# Reading a minibinder's interface with a SnoaL-like domain

The surface this minibinder covers has a largely hydrophobic patch, formed by strands and a neighbouring helix, with loops and charged side chains around it. It belongs to the target, a SnoaL-like domain-containing protein. The 66-residue binder meets it with its third and fourth helices and a C-terminal tail. Every structure and binding outcome here is computed rather than measured.

Target sequence: MTATQAPTGLYAEVQHFYARQMQLMDRRDFEAFAATFTEDGEFSHTPGQLARTRTGIVTELREFHKRFDQDPVVRRHWFNMIVVEPQQDGSLRTTFYAHVVNTRPGTGTQLGPSCTVTDVLVRVDGALLNASRQVRQDRLLLEP

Starting binder: MLEKIREMAKELGSEFDDIVDNIDSMTYDELEIKYFAGKGEAYLLLYEVEKYLEKKNGISYESAYI

The two are predicted to dock like this:
């Protein structure tokens, strides 16, 4: 039995989805993170680059995180300012701001990437999954 | 920072020998393509290059695995 719409309304449900998803990323459970995408999900983290499928997403995340093996850093992904737009086909388009906060011994807390994100979310057996994510880094807006 | 980058480049191989000569004249994206595409063993050098450029330009170049 579902709770009485404890994430009441669509917006609360989407917020909970992202909170769970990004806490998986921050704990570096990349398989559980990738499972929040559809089997053939697409993750475009850099213009012209695309991690595709759950396996592809896991592979790229593991490779990226090797840099932290000897760098004790606490990383937090923050998603805010979320707009949810239901689509005619039943999917959801979301747009939001995202940033990473990195905390290290000695140097303290510093900002990493600052981005806008566009997602497509779909329902599979009643549960939300990420069909696609497109990240745009703010540094690229500074180019003429 | 540049001395550390130079030392790491030496240890990795001759294809990195001139990275310090180019680091201030190439964009991050040009450096990534020239030195780091397909070179997973160089991930620590890439990270040092990112930190150098972040200090120089005041913005993050970290891949946005968001």
């Amino acid at each position: 039995m579902t709770a009485t719409q404890a994430p009441t309304g669509l917006y609360a449900e989407v917020q909970h989805f992202y909170a769970r998803q990004m806490q998986l990323m921050d704990r570096r459970d990349f398989e559980a993170f990738a499972a929040t995408f559809t089997e053939d999900g697409e993750f475009s983290h850099t213009p012209g680059q695309l991690a595709r499928t759950r396996t592809g997403i896991v592979t790229e995340l593991r490779e990226f995180h090797k840099r932290f093996d000897q760098d004790p850093v606490v990383r937090r992904h923050w998603f805010n300012m979320i707009v949810v737009e239901p689509q005619q086909d039943g999917s959801l388009r979301t747009t939001f701001y995202a940033h990473v906060v990195n905390t290290r011994p000695g140097t303290g807390t510093q900002l990493g990437p600052s981005c806008t994100v566009t997602d497509v979310l779909v329902r599979v057996d009643g549960a939300l999954l990420n069909a696609s994510r497109q990240v745009r880094q703010d540094r690229l807006l500074l180019e003429p | 920072m540049l001395e550390k980058i130079r030392e790491m480049a030496k240890e990795l191989g001759s294809e990195f020998d001139d990275i310090v000569d180019n680091i201030d004249s190439m964009t991050y994206d040009e450096l990534e393509i020239k030195y780091f595409a397909g070179k997973g063993e160089a991930y620590l050098l890439l990270y040092e290059v990112e930190k150098y450029l972040e200090k120089k330009n005041g913005i993050s170049y970290e891949s946005a695995y968001i």

Each mutant makes two swaps in the binder and is compared with the working design, meaning the best design so far.

## The tail and the helices beside it

Is it true that Leu44 to Lys and Tyr61 to Trp would leave predicted binding unaffected?

Result: No, binding is predicted to drop. Binder Leu44, in helix 4, only grazes target Arg67, while Tyr61 in the tail rests against target Arg139. Lysine may be repelled by the nearby arginine, or tryptophan may be too bulky, but the mutant cannot be placed reliably enough to tell.

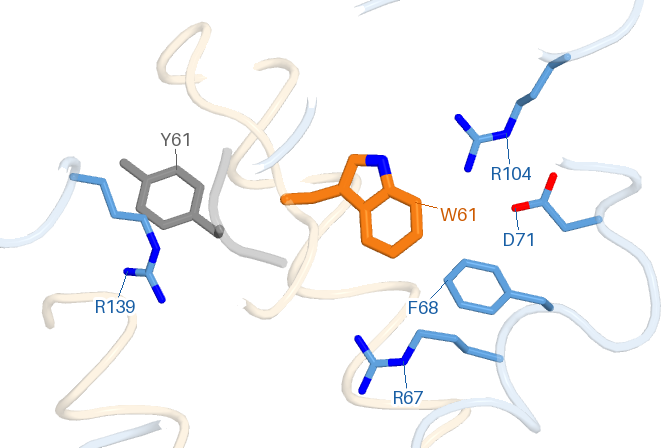
Tyr61 to Trp, with the old side chain in gray, the new one in orange, and target residues including Arg67, Arg104 and Arg139 in blue. Each close-up shows one of several predicted models, with close polar atoms joined by dashes; the text follows the consensus of the predictions, so the two can differ.

Does the mutant with Glu62 to Lys and Tyr65 to Glu retain less predicted affinity than the working design?

Result: Yes, it is expected to retain less. Binder Glu62 forms a salt bridge with target Arg75, and binder Tyr65 nestles among target Phe43, His45, Leu61 and Phe64. The new contacts are uncertain, but reversing a paired charge and putting an acid in oily surroundings could each be costly.

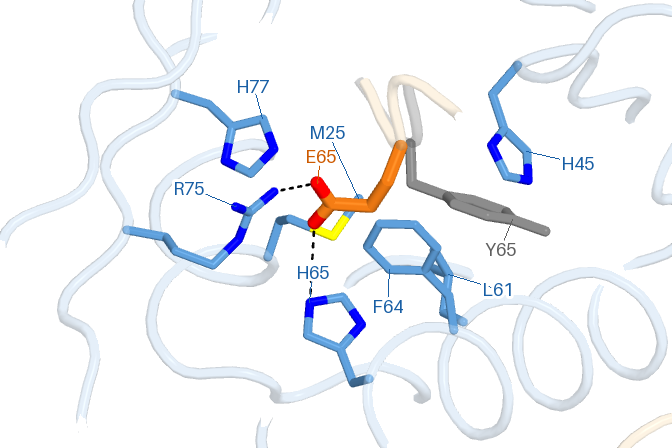
Tyr65 to Glu, with target His45, Leu61, Phe64 and His77.

What do Tyr65 to Leu and Ile66 to Tyr do to modelled binding?

Result: They leave it about the same in the prediction, and are not kept. The binder shifts so that its last two side chains trade places. Leu65 takes over the old Ile66 site on target Phe79, Ala98, Cys115 and Val135, while binder Tyr66 takes the old tyrosine site by target Phe43, His45 and Phe64. Each site still receives the same kind of side chain, which may explain the tie.

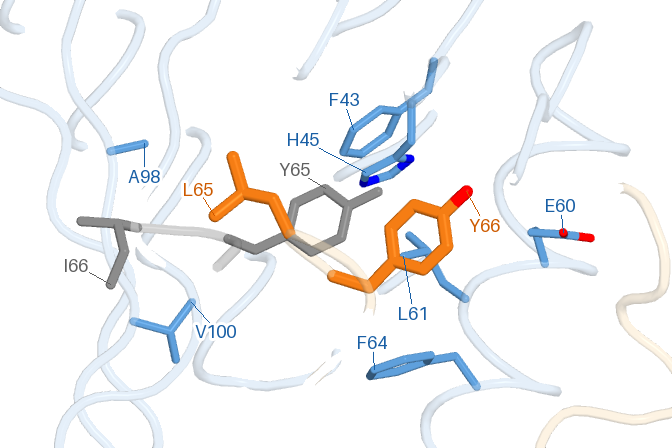
Tyr65 to Leu and Ile66 to Tyr, with the old binder laid onto the new pose, near target Phe43, His45, Phe64 and Ala98.

Is predicted binding worse or better with Tyr61 to Phe and Glu62 to Phe?

Result: Far worse, as computed. Binder Tyr61 lies against target Arg139 and loses only a hydroxyl group. Binder Glu62 loses the charge that pairs with target Arg75, which seems the likelier cause, although the swaps come together and no dependable bound arrangement emerges.

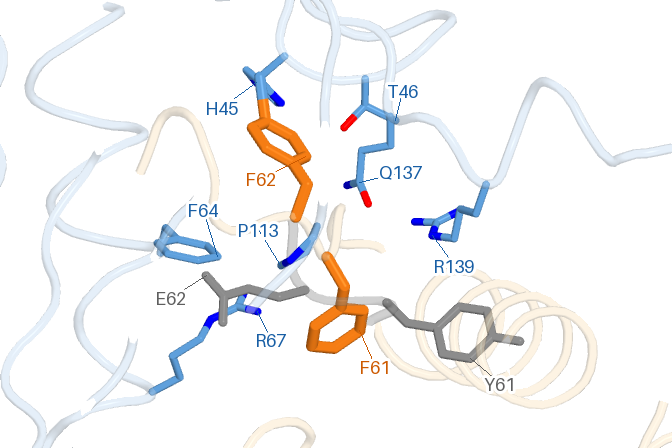
Tyr61 to Phe and Glu62 to Phe, with target Phe64, Pro113, Gln137 and Arg139.

Imagine the working design with only Tyr47 to Ile and Glu62 to Asp. How would its predicted affinity compare?

Result: It is predicted to be lower. Binder Tyr47, in helix 4, hydrogen-bonds to target Asp71 and Arg104, which an isoleucine side chain cannot do. Aspartate keeps the tail's charge but is one carbon shorter and may struggle to reach target Arg75. The mutant's position is too uncertain to confirm either idea.

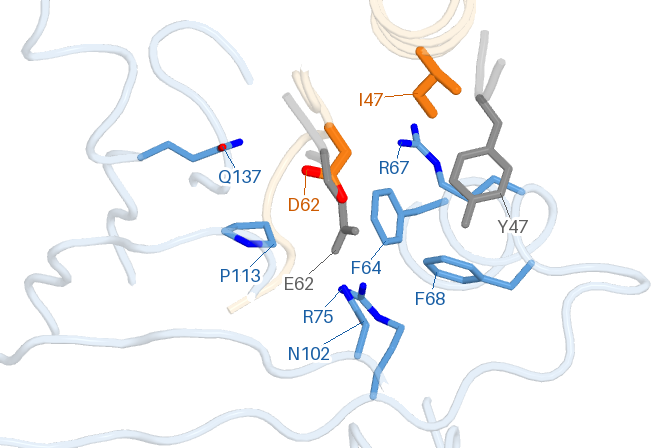
Tyr47 to Ile and Glu62 to Asp, with target Phe64, Arg67, Arg75 and Pro113.

Would Tyr28 to Leu and Glu62 to Phe help or hurt the modelled interaction?

Result: They are predicted to hurt. Binder Tyr28, in helix 3, leans on target Arg139, and leucine lacks the flat ring that suits an arginine. The tail again gives up its acidic partner for target Arg75. Either loss could matter, and the new contacts remain unresolved.

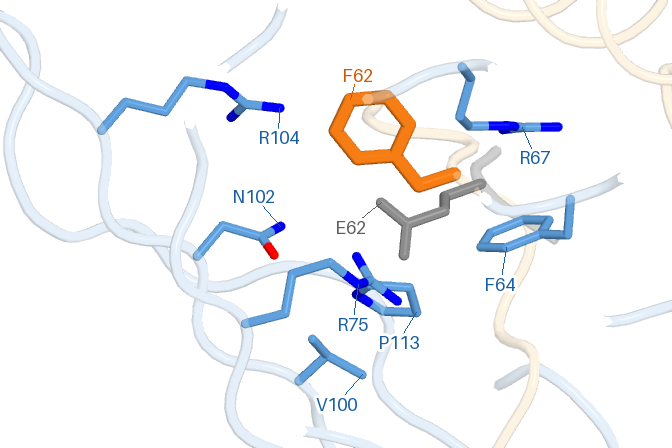
Glu62 to Phe, with target Phe64, Arg75, Asn102 and Pro113.

## The helical body and the target's arginines

Is it true that Leu44 to Phe and Leu46 to Glu would leave predicted binding unaffected?

Result: Yes, computed binding is essentially unaffected. Both leucines sit in binder helix 4 and just brush target Arg67. Phenylalanine settles against that arginine, while glutamate stays at its fringe without forming a salt bridge. The extra packing brings no clear benefit, and neither swap is kept.

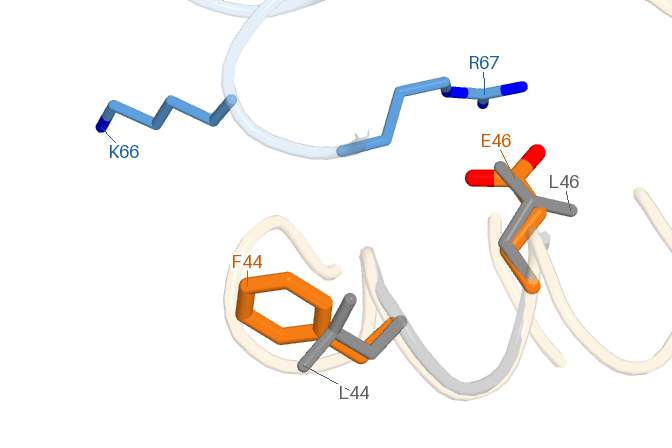
Leu44 to Phe and Leu46 to Glu, with target Lys66 and Arg67.

Does the mutant with Glu7 to Lys and Phe16 to Tyr retain less predicted affinity than the working design?

Result: No, it is expected to retain about the same. These positions, in binder helices 1 and 2, make no lasting contact with the target before or after the swaps. That probably explains why even a charge reversal is tolerated. The working design stays as it is.

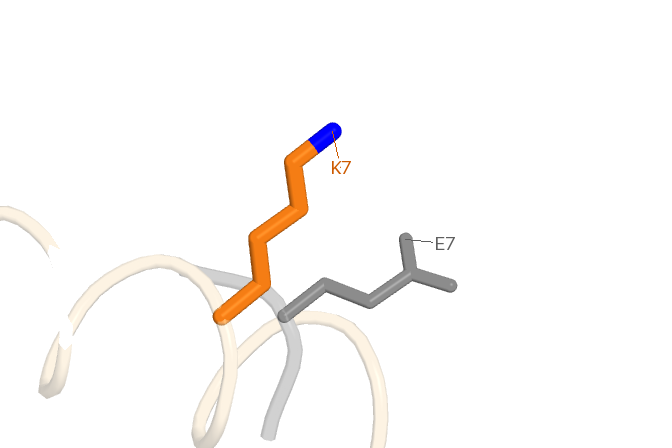
Glu7 to Lys, with no target residue near enough to be drawn.

What do Asp29 to Ser and Glu62 to Pro do to modelled binding?

Result: They are predicted to impair it severely. Both remove acids from salt bridges, binder Asp29 with target Arg139 and binder Glu62 with target Arg75. Proline also restricts the tail's backbone and may prevent it from lying along the target. No trustworthy complex emerges to separate these effects.

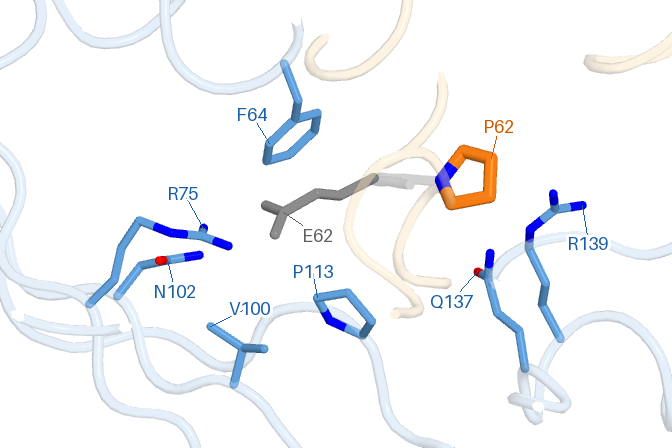
Glu62 to Pro, with the mutant laid onto the earlier design's pose, near target Arg75, Pro113 and Gln137.

Is predicted binding worse or better with Tyr43 to Val and Glu50 to Ser?

Result: Worse, in the prediction. On binder helix 4, Tyr43 lies against target Lys66 and Arg67, and binder Glu50 forms a salt bridge with that arginine. The mutant's placement is unclear, but two short, uncharged side chains plausibly offer too little to these long, positive ones.

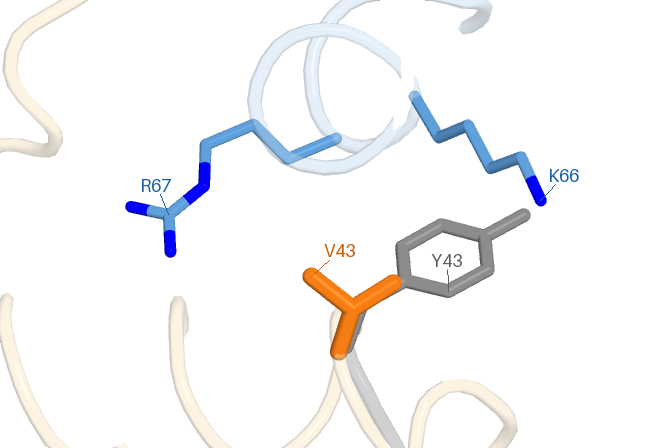
Tyr43 to Val, with the mutant laid onto the earlier design's pose, near target Lys66 and Arg67.

## Helix 4 and its flanking loops

Imagine changing only Tyr47 to Trp and Ser60 to Asn. How would predicted affinity compare with the working design's?

Result: Computed affinity is comparable, and the swaps are not kept. Binder Trp47 stays against target Arg67 but lacks the tyrosine's hydrogen bonds to target Asp71 and Arg104. Binder Asn60 only skims target Gly112, where serine sat closer. New hydrogen bonds from binder Phe36 and Tyr43 to target Gln49, and from that tyrosine to target Glu60, may compensate.

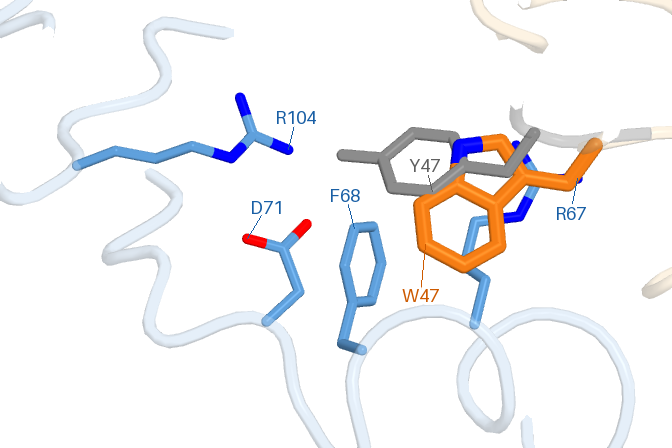
Tyr47 to Trp, with target Arg67, Phe68, Asp71 and Arg104.

Would Gly40 to Pro and Ser60 to Pro help or hurt the modelled interaction?

Result: They are predicted to help greatly, and this mutant becomes the working design. In the loop before helix 4, binder Gly40 hardly reaches target Glu63, whereas proline fits against target Thr59, Glu60 and Glu63. Binder Pro60 gives up the serine's contact with target Gly112 and lightly touches target Arg139.

Elsewhere, binder Tyr43 gains a hydrogen bond to target Glu60, and binder Glu32 and Phe36 engage target Gln49, while binder Tyr47 lets go of target Asp71 and Arg104. The prolines may stiffen the loops in a useful shape, but neither can be credited alone.

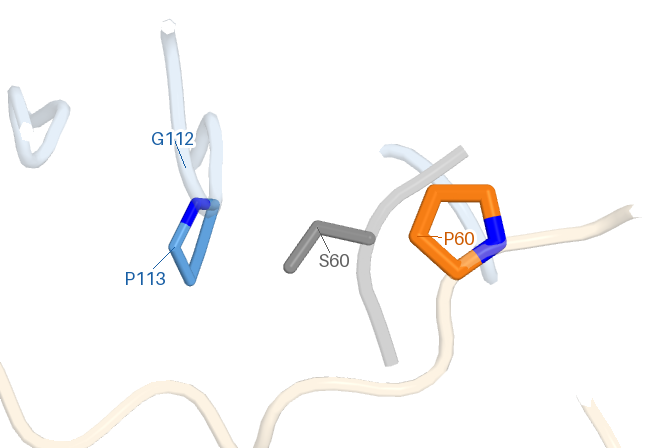
Ser60 to Pro, with target Gly112 and Pro113.

## The tip of the tail, with helices 3 and 4

Is it true that Phe36 to Asn and Tyr65 to Gln would leave predicted binding unaffected?

Result: No, binding is predicted to drop sharply. Binder Phe36 hydrogen-bonds to target Gln49 through its backbone, which asparagine could also do in principle. Binder Tyr65 sets its ring among target Phe43, His45 and Phe64, where glutamine is probably a poor substitute. With no reliable placement for the mutant, either swap may be responsible.

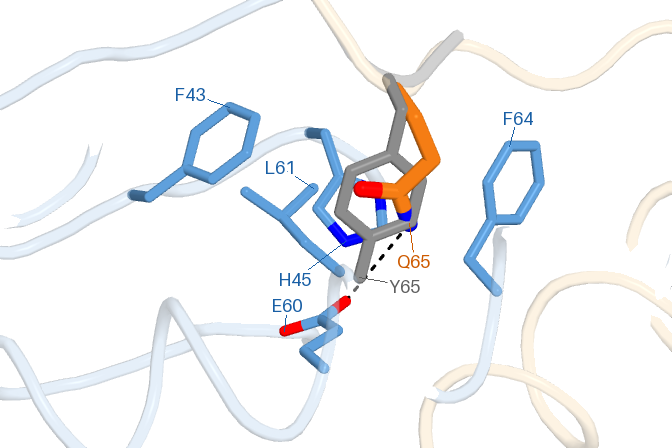
Tyr65 to Gln, with target Phe43, His45, Glu60, Leu61 and Phe64.

Does the mutant with Leu46 to Lys and Ile66 to Thr retain less predicted affinity than the working design?

Result: Yes, it is expected to retain less. Binder position 46 stays peripheral, grazing target His45 and Gln49 instead of Arg67. Binder Ile66 sits against target Phe79, Cys115 and Val135, but threonine there holds no consistent contact. It is smaller and more polar, so it probably suits this hydrophobic site less well.

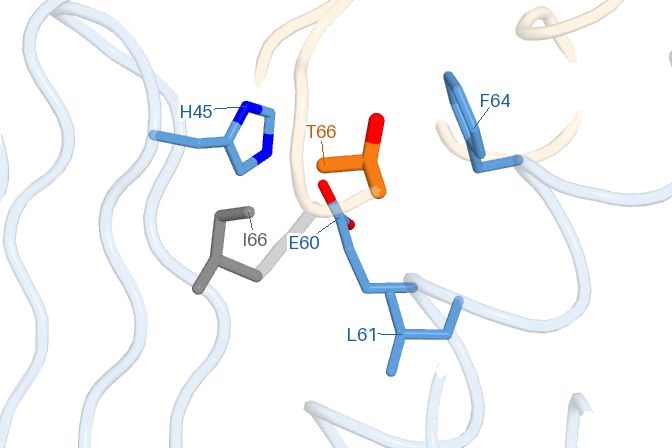
Ile66 to Thr, with the old binder laid onto the new pose, near target His45, Glu60, Leu61 and Phe64.

What do Asp29 to Ser and Glu32 to His do to modelled binding?

Result: They enhance predicted binding, and both join the prolines in the working design. Binder Ser29 trades the salt bridge with target Arg139 for contact with target Pro47 and hydrogen bonds to target Glu143. Binder His32 still touches target Thr46, though without the glutamate's hydrogen bond. Nearby, binder Thr27 and Tyr28 gain contacts along target Leu140, Glu143 and Pro144.

A closer fit to the target's C-terminal stretch may outweigh the losses. Ser29 also appeared alongside Glu62 to Pro, so that earlier drop more likely reflects the proline, although the backgrounds differ.

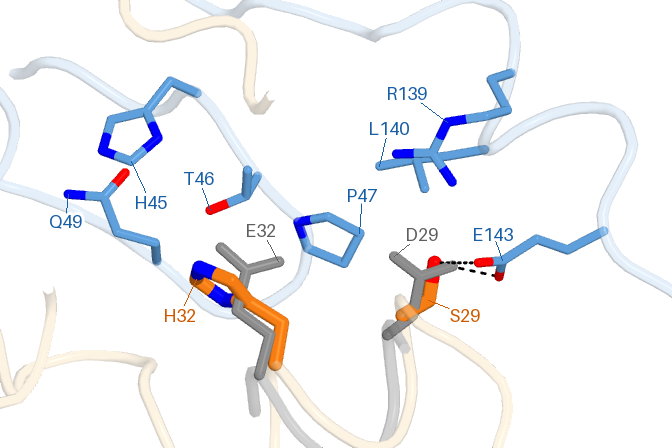
Asp29 to Ser and Glu32 to His, with target Thr46, Pro47, Arg139 and Glu143.

Is predicted binding worse or better with His32 to Gln and Ala64 to Gln?

Result: Worse, as computed. Binder Gln32 stays on target Thr46 and adds a hydrogen bond to target Gln49. In the tail, Ala64 tucks against target Pro113 and Gln137, whereas glutamine hydrogen-bonds to target Thr46, Arg75 and Gln137. However, binder Glu62 loses its salt bridge with target Arg75, and binder Tyr28 leaves target Leu140. The new bonds seem not to repay these losses.

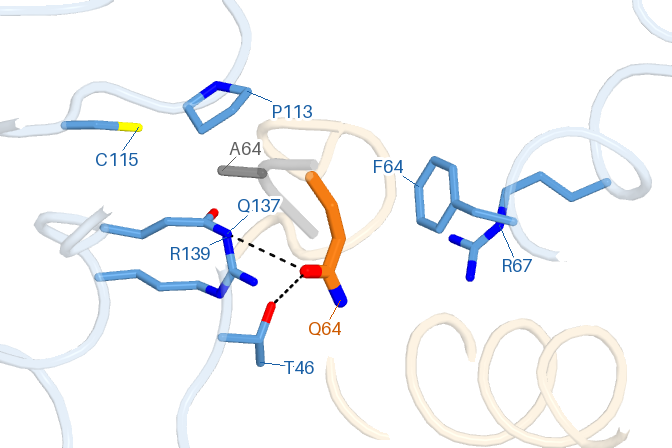
Ala64 to Gln, with target Thr46, Phe64, Pro113 and Gln137.

Imagine the working design with only Ile33 to His and Ile66 to Lys. How would its predicted affinity compare?

Result: It is predicted to be far lower. Binder Ile33 rests on target Pro47, and binder Ile66 on the strand site around target Phe79, Val100 and Val135. Both hydrophobic contacts are handed to polar side chains, and burying a lysine could be especially costly. Where the mutant would sit is uncertain.

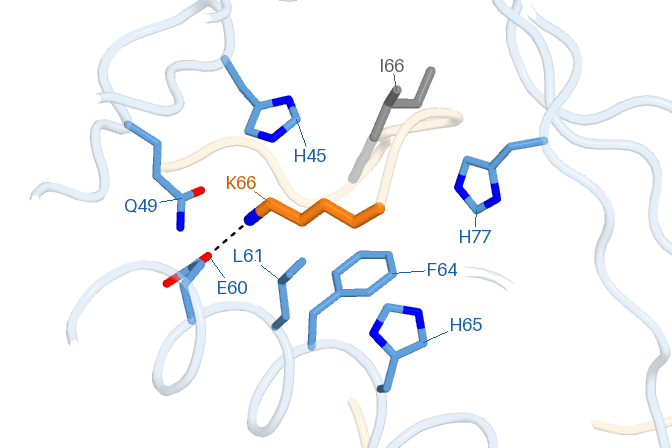
Ile66 to Lys, with target His45, Glu60, Phe64 and His77.

## What this target wants from a binder

The best design overall carries Asp29 to Ser, Glu32 to His, Gly40 to Pro and Ser60 to Pro. Its predicted binding is far better than that of the start, and its interface is modelled with confidence.

Final binder: MLEKIREMAKELGSEFDDIVDNIDSMTYSELHIKYFAGKPEAYLLLYEVEKYLEKKNGIPYESAYI

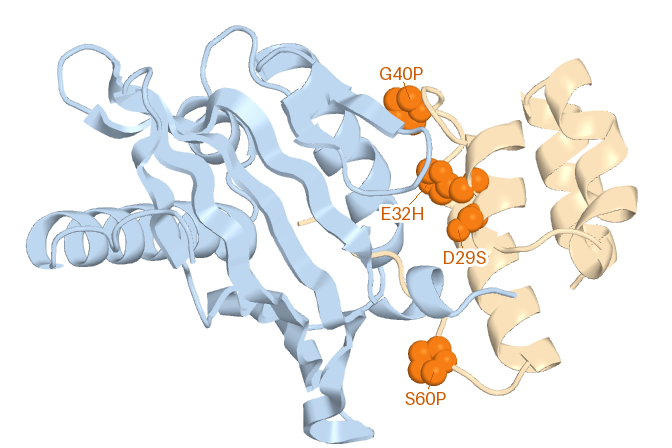
The whole final complex, with the target in pale blue, the binder in pale orange, and side chains that differ from the start as orange spheres.

In the binder's tail, the predictions favor glutamate at 62 to pair with target Arg75, a small residue at 64, an aromatic ring at 65 beside target His45 and Phe64, and an aliphatic side chain at 66 for the hydrophobic strands. The last two roles can be exchanged.

On binder helix 4, they favor keeping Tyr43 against the target's helix, with an aromatic residue at 47 and glutamate at 50 facing target Arg67. The predicted gains come in pairs: prolines at binder loop positions 40 and 60, and serine at 29 with histidine at 32, beside target Thr46, Pro47 and Glu143.

The predictions argue against replacing binder Glu62, or putting charged or small polar side chains at the tip of the tail, including glutamine in place of its ring. Every mutant that does so fares worse in the models, though always with a second swap alongside.